Engineer: A phenylalanine on one of the target's helices meets all three CDR loops of our nanobody. The target is a bacterial nucleotidyltransferase domain protein, and both chains are numbered sequentially, with no antibody scheme.

Target: MAEQISERLIEELKEVVTEFLRDYDVKVILFGSRARKDHHTGSDIDIGLIPYSVLDQSIITLLREKVEQLNIPYKVEIIDFSKTSKSFQKEALKEAVIWKD

Starting nanobody: QVQLQESGGGLVQAGGSLRLSCAASGSVFAIMKAGWYRQAPGKQRELLASITLANRTNYADSVKDRFTISRDNAKNTVYLQINSLKPEDTAVYYCNSDILTRSGRRYDYWGQGTQVTVSS

The predicted pose of the binder on its target:
């Protein structure tokens, strides 16, 4: 019940995030414990944005606001990989599930 | 189910201003882009202004110095500020929006229109 509901919420999140970003030159991944499938019930949902070209910060801010309005009962983190270290990126990409390329 | 509702029209004297609103309700995730159109009796519907998700705006030459399109994403509402109104601005004003629903699908929606009447 709770795990099946969690999977449905993540799929719905995937659908809106990828469609919102459809026209932007950005790779979208799920990473962290939910991508590894070793999460617990309250685990964060970690979404990585990997821009291939400059992505306006206002778009990322707007996406975060709209995801907050969904009132998902888990913390959703939207991480701009252009602002992370190379070592962080390397580790996250090992386990990543690609949502949009 | 998504609905667009225009408001803010009415009767105004020449030189006056109105603020038109287009509120999206229902299963709305985001307004991806929107536009305001108008149609006077016997004339073709014309695009006045558009706004993208990134707040990039475009205006018809006939109105670009007097009209301003804007959006409030928290309220899922698009606005058209119409200033220095002239009798020739008299028309029904329509909003059109490309809306991403909470199911992840995008559709174009039209509102029912709001009448603007400018007296001399």
């Amino acid at each position: 019940m709770a795990e099946q509901i969690s999977e449905r919420l993540i799929e719905e999140l995937k659908e809106v995030v990828t469609e919102f970003l459809r026209d932007y030159d950005v790779k979208v991944i799920l990473f962290g414990s939910r991508a590894r499938k070793d999460h617990h019930t309250g685990s964060d949902i970690d979404i990585g944005l990997i821009p291939y070209s400059v992505l306006d910060q206002s778009i990322i801010t707007l996406l975060r606001e709209k995801v907050e309005q969904l009132n998902i009962p888990y913390k959703v983190e939207i991480i701009d990989f252009s602002k992370t270290s190379k070592s962080f990126q390397k580790e996250a990409l090992k386990e990543a599930v690609i949502w949009k390329d | 189910q998504v609905q667009l509702q225009e408001s803010g029209g009415g009767l105004v004297q020449a030189g006056g201003s109105l603020r038109l609103s287009c509120a999206a309700s229902g299963s709305v995730f985001a307004i991806m882009k929107a536009g305001w159109y108008r149609q006077a009796p016997g004339k073709q519907r014309e695009l006045l202004a558009s706004i993208t998700l990134a707040n990039r705006t475009n205006y018809a030459d006939s109105v670009k110095d007097r009209f301003t399109i804007s959006r409030d994403n928290a309220k899922n509402t698009v606005y058209l500020q119409i200033n220095s109104l002239k009798p020739e601005d008299t028309a029904v004003y329509y909003c059109n929006s490309d809306i991403l629903t909470r199911s992840g699908r995008r559709y174009d929606y039209w509102g029912q229109g709001t009448q603007v009447t400018v007296s001399s």

How do they fit together?

Analyst: All structures and outcomes here are model predictions, plausible but never measured. That phenylalanine is the target's F20, part of a hydrophobic patch with V16, I59, L62, L63, V67 and L70. The binder covers it with F29, A30 and M32 from CDR1, L53 from CDR2, and L100 and R102 from CDR3. Nearby, the binder's R106 meets the target's acidic E19 and D23, while framework residues N73 and N76 hydrogen-bond to the target's K66.

Engineer: Each change is made to the binder's running best, initially this design. How does L100R, in CDR3, alter recognition of the target?

Analyst: Predicted recognition worsens sharply. The leucine lies against the target's V16, E19 and F20, whereas the arginine variant has no dependable docking arrangement. A long, charged chain probably suits that largely nonpolar spot poorly, even with E19 nearby.

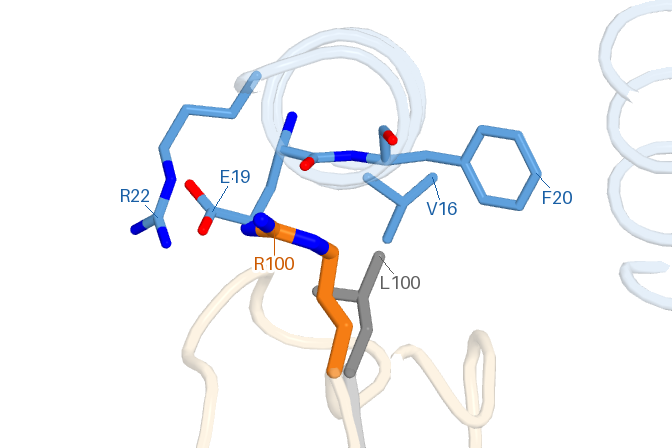
L100R overlaid on the earlier pose near target V16, E19, F20 and R22, with the old side chain gray, the new orange and target residues blue. Only one of the repeated predictions is pictured each time, with dashes for its possible hydrogen bonds; some don't hold up in repeat predictions, and the text doesn't count them.

Engineer: Does binding rise after F29D, in CDR1?

Analyst: No, it is predicted to fall steeply. The phenylalanine nestles among the target's V16, F20, L63, K66, V67 and L70. With aspartate the model cannot place the binder reliably, presumably because a broad ring gives way to a small, charged group that prefers water.

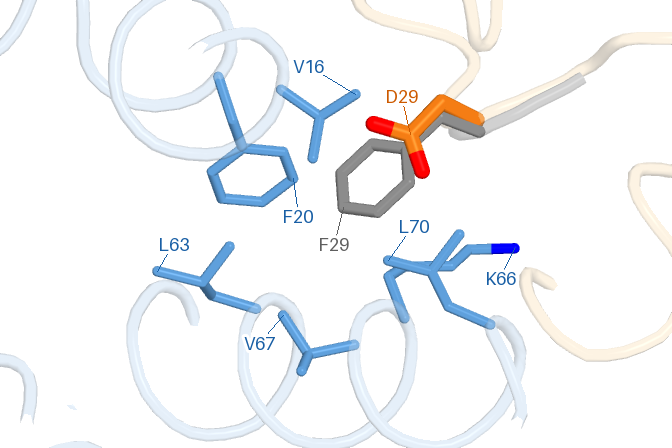
F29D overlaid on the earlier pose, among target V16, F20, L63, K66, V67 and L70.

Engineer: Does L53F, in CDR2, strengthen or weaken the complex?

Analyst: It greatly weakens the modelled complex. Leucine fits against the target's F20, Y24, I59 and L62, but phenylalanine yields no trustworthy placement. Both are hydrophobic, so shape is the likely issue.

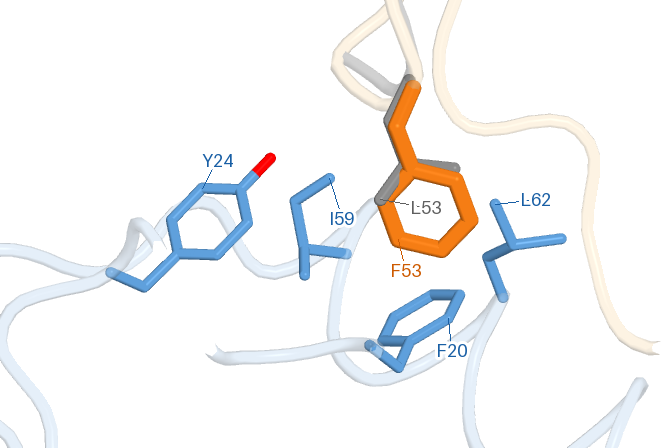
L53F overlaid on the earlier pose, beside target F20, Y24, I59 and L62.

Engineer: Does binding survive R106S, in CDR3, intact?

Analyst: No, predicted binding is much weaker, and the docking becomes uncertain. Arginine forms salt bridges with the target's E19 and D23, despite the like charge of R22 nearby. Serine has neither the reach nor the charge to replace them.

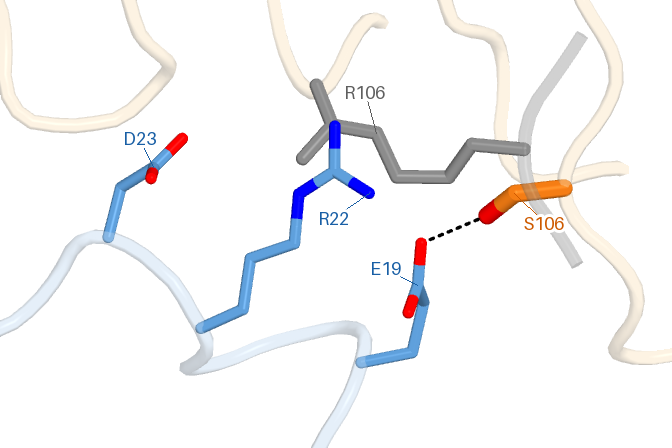
R106S with target E19, R22 and D23.

Engineer: What does R102L, also in CDR3, do to recognition?

Analyst: Predicted recognition improves, and this variant becomes the running best. Arginine rests on the target's L70, while leucine only grazes V16 and L70. Removing a charge beside hydrophobic residues may help, but such light contacts do not establish why.

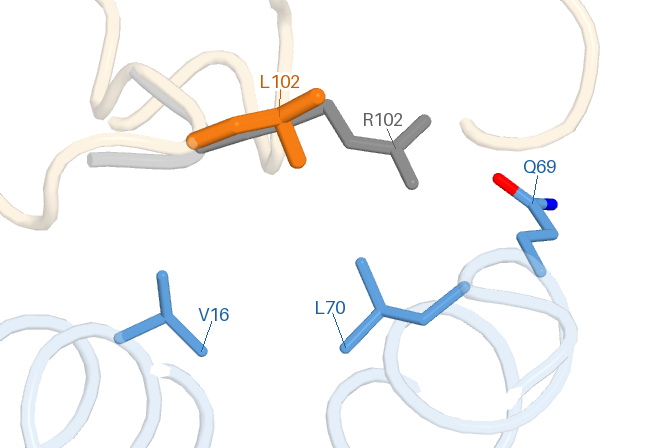
R102L with target V16, Q69 and L70.

Engineer: With L102 carried forward, does F29Y raise binding?

Analyst: No, computed binding drops heavily, and no convincing arrangement emerges. Tyrosine adds only a hydroxyl, but the pocket around the target's V16, L63 and V67 may offer it neither room nor a hydrogen-bond partner.

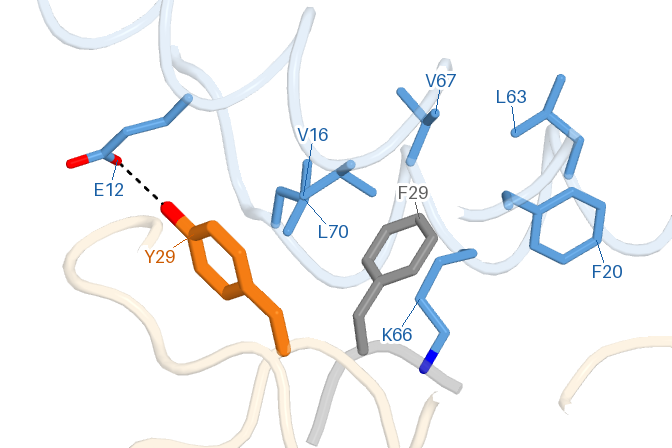
F29Y with target V16, F20, L63, K66, V67 and L70.

Engineer: Is the complex stronger or weaker with L100M?

Analyst: Far weaker, by prediction. Methionine touches the same target residues as leucine, V16, E19 and F20, so the contacts do not explain the loss. A longer, more flexible chain may cost more to hold in place.

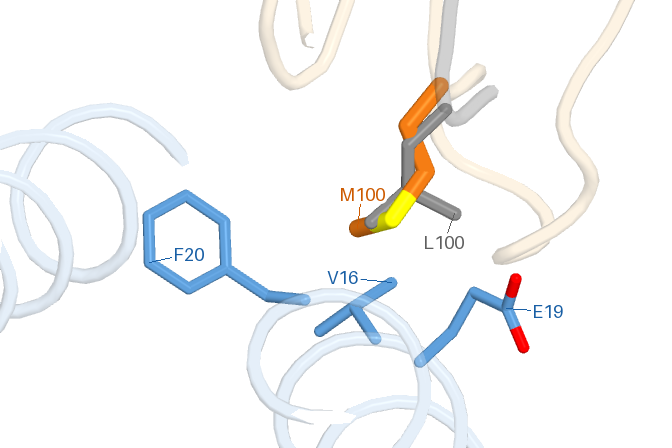
L100M with target V16, E19 and F20.

Engineer: Does binding hold up under A54G, in CDR2?

Analyst: Yes, it is predicted to stay about level, and the running best keeps alanine. That residue only brushes the target's Y24, D56 and I59, and glycine still brushes I59. The methyl group seems to contribute little.

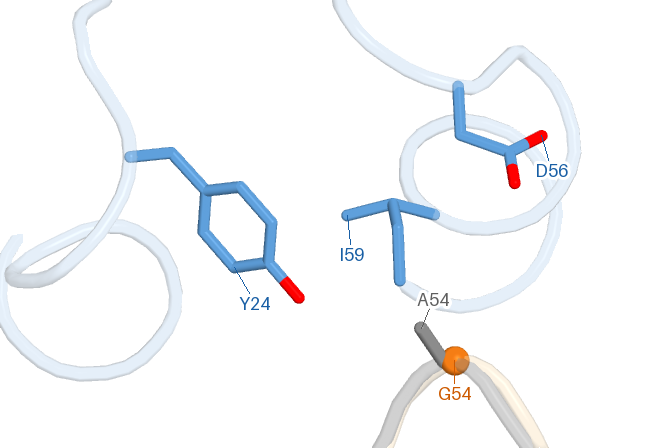
A54G with target Y24, D56 and I59.

Engineer: How does F29M affect recognition?

Analyst: Modelled recognition is far worse. Methionine keeps the target's V16, K66 and L70, with a backbone hydrogen bond to K66, but loses F20, L63 and V67. The binder's R106 gains contact with the target's R22, without rescuing the variant. A slim chain apparently cannot fill the ring's space.

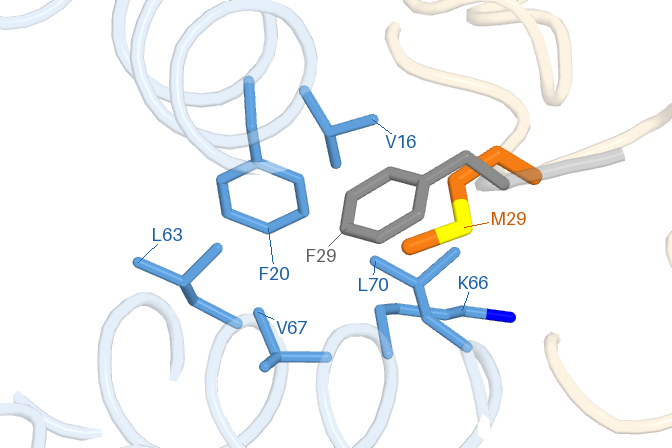
F29M with target V16, F20, L63, K66, V67 and L70.

Engineer: Does binding go up with F29R?

Analyst: No, it is expected to go far down, and the model finds no credible docking. Arginine would replace the ring with a positive charge, among hydrophobic target residues and beside the positive K66, which is probably costly.

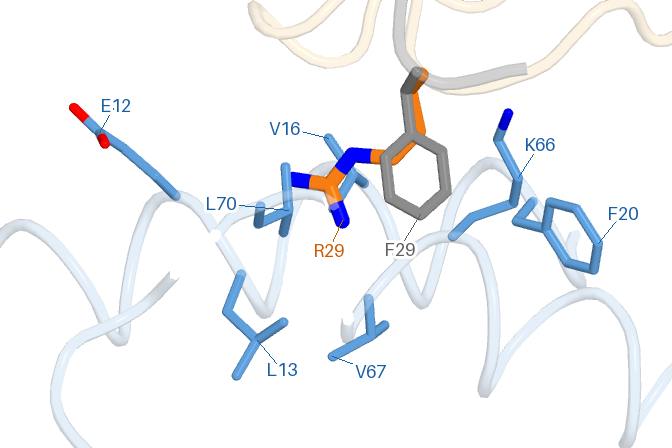
F29R overlaid on the earlier pose, near target V16, F20, K66, V67 and L70.

Engineer: Does F29W tighten or loosen the complex?

Analyst: It loosens the predicted complex greatly. Tryptophan retains most of phenylalanine's partners and hydrogen-bonds with the target's K66, but loses L63. Elsewhere, the binder's A30 loses K66, while its A54 and R106 gain packing on the target's I59 and R22, respectively. The larger ring may sit differently and shift its neighbours.

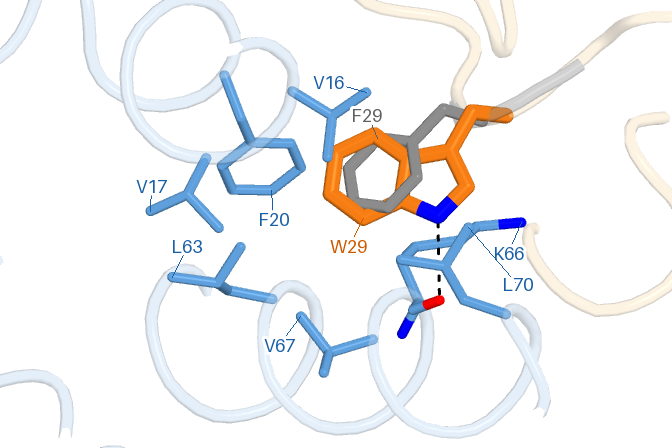
F29W with target V16, F20, L63, K66, V67 and L70.

Engineer: Does binding come through L53I intact?

Analyst: No, predicted binding weakens. In the running best, leucine contacts the target's F20, I59 and L62, and isoleucine loses I59. The two are the same size, so branching closer to the backbone probably spoils the fit.

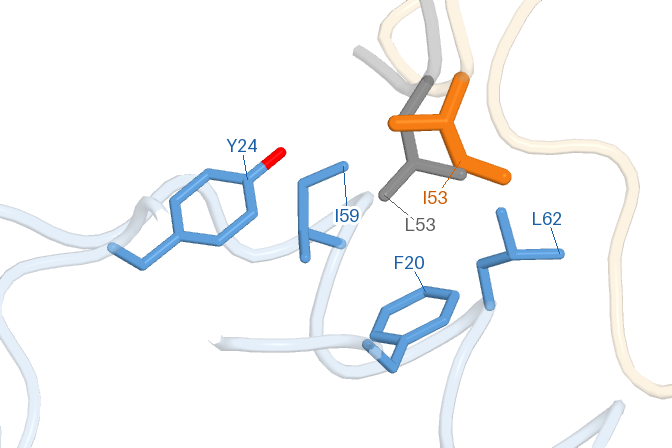
L53I with target F20, Y24, I59 and L62.

Engineer: How does recognition respond to A30G, in CDR1?

Analyst: It is essentially unchanged in the model, so alanine stays. Its contacts with the target's F20 and K66 dwindle to a faint touch on K66, while the binder's R106 gains packing against the target's R22. Alanine's packing appears dispensable.

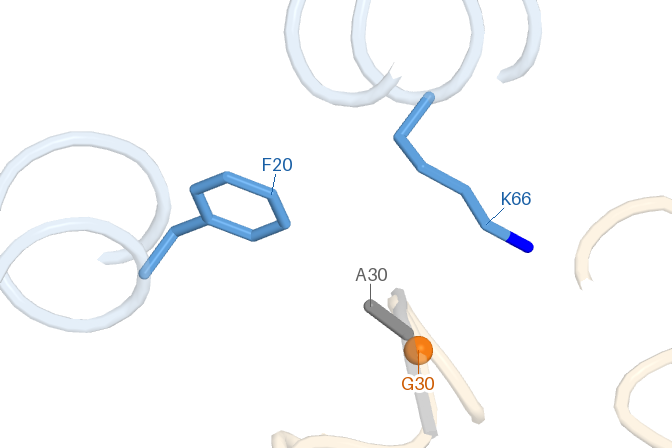
A30G with target F20 and K66.

Engineer: Does binding increase after G104P, in CDR3?

Analyst: No, computed binding falls. Glycine skims the target's E15, V16 and E19, whereas proline presses on E15 and V16. Closer contact does not explain a loss, but proline may restrict a backbone shape the loop needs.

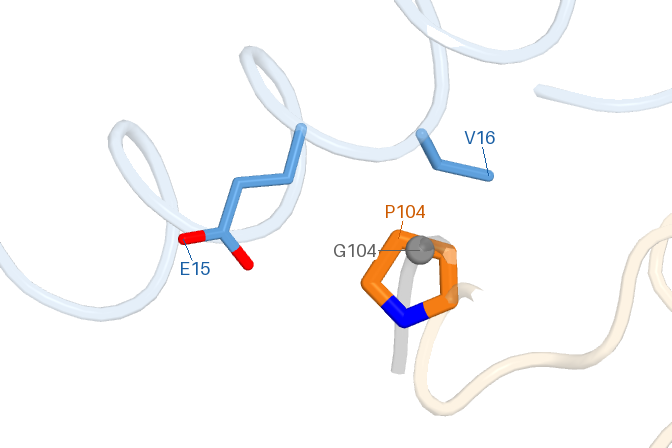
G104P with target E15 and V16.

Engineer: Does D98E, in CDR3, strengthen or weaken the complex?

Analyst: It strengthens the predicted complex, giving a new running best. Neither aspartate nor glutamate touches the target steadily. However, the binder's R106 regains the salt bridge to the target's E19 seen in the starting design, hydrogen-bonds to E19's backbone and packs against R22. The longer acid may act indirectly, helping the loop present that arginine.

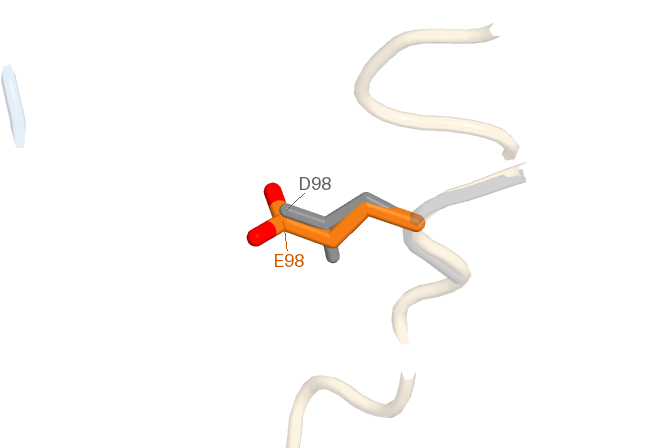
D98E, with no target residue close enough to draw.

Engineer: With L102 and E98 both carried forward, does binding survive A54N?

Analyst: Yes, predicted binding is about the same, and the change is not kept. Asparagine settles against the target's I59, which alanine scarcely reaches, without evident benefit. As with glycine, the position looks tolerant.

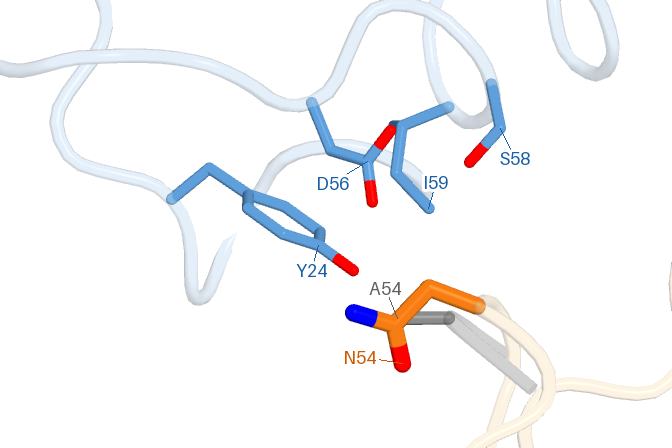
A54N with target Y24, D56, S58 and I59.

Engineer: How does T101V, in CDR3, alter recognition?

Analyst: Predicted recognition hardly moves, so threonine remains. Both residues make only glancing contact with the target's V16, so swapping a hydroxyl for a methyl probably buries little extra surface.

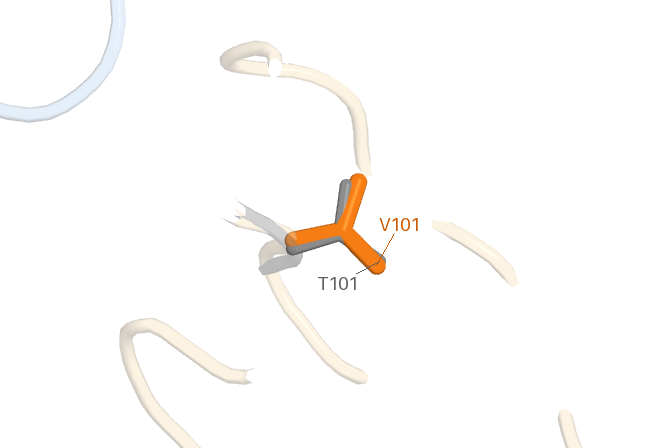
T101V, with no target residue close enough to draw.

Engineer: Does binding rise with R106E?

Analyst: No, it is predicted to fall drastically, leaving no reliable placement. Glutamate cannot keep arginine's salt bridges to the target's E19 and D23, and would probably repel both. Together with the serine variant, this suggests the acidic pair matters more than the neighbouring R22.

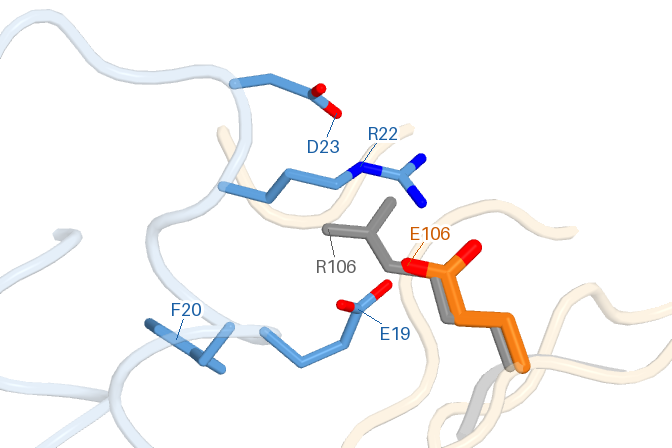
R106E overlaid on the earlier pose, near target E19, F20, R22 and D23.

Engineer: Does L100V make the complex stronger or weaker?

Analyst: Neither, by prediction, so leucine stays. Valine keeps the target's E19 but no longer packs against V16 or F20, and the contacts do not explain why that costs so little. Given arginine and methionine, the position seems to tolerate a shorter chain better than a longer one.

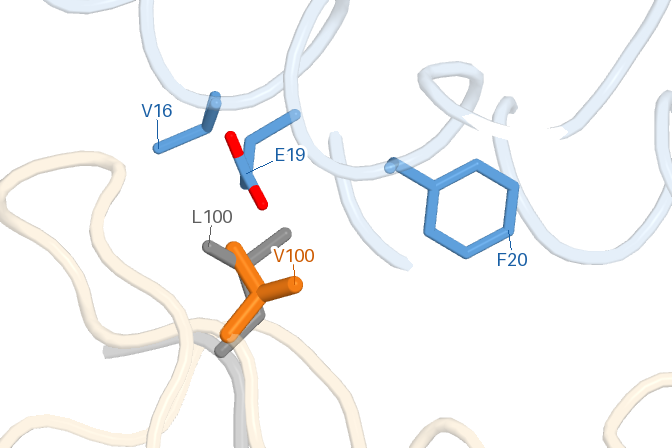
L100V with target V16, E19 and F20.

Engineer: Which design is best overall?

Analyst: The one carrying R102L and D98E. It has a confidently modelled interface and is predicted to bind far better than the starting nanobody.

Final nanobody: QVQLQESGGGLVQAGGSLRLSCAASGSVFAIMKAGWYRQAPGKQRELLASITLANRTNYADSVKDRFTISRDNAKNTVYLQINSLKPEDTAVYYCNSEILTLSGRRYDYWGQGTQVTVSS

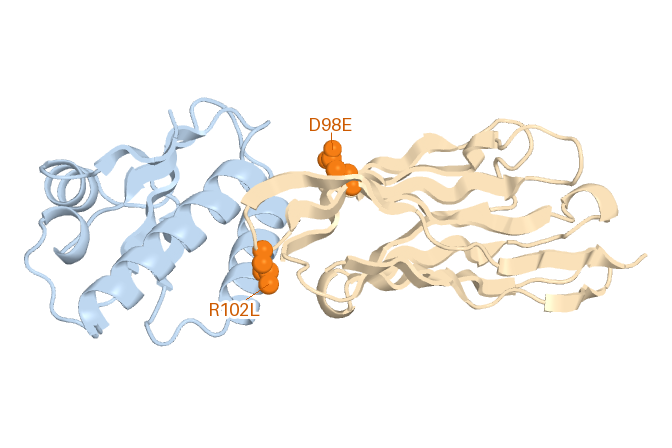
The final complex, with the target pale blue, the binder pale orange and the changed side chains as orange spheres.

Engineer: What does this target want from a binder?

Analyst: The predictions favor a closely fitted hydrophobic core with a positive charge at its edge. On the binder, they favor phenylalanine at 29, filling the pocket between the target's V16, F20 and L63 to L70, and leucine at 53, against F20, I59 and L62. Position 100 suits a compact, branched hydrophobic residue, leucine or valine, and 106 suits arginine, facing the target's E19 and D23. Leucine at 102 and glutamate at 98 help despite little or no direct contact. The binder's M32, N73 and N76 also contact the target but are untested, while 30, 54 and 101 tolerate the modest changes tried.

The predictions argue against charge or a different shape at 29, phenylalanine or isoleucine at 53, long chains at 100, proline at 104, and removing or reversing the charge at 106.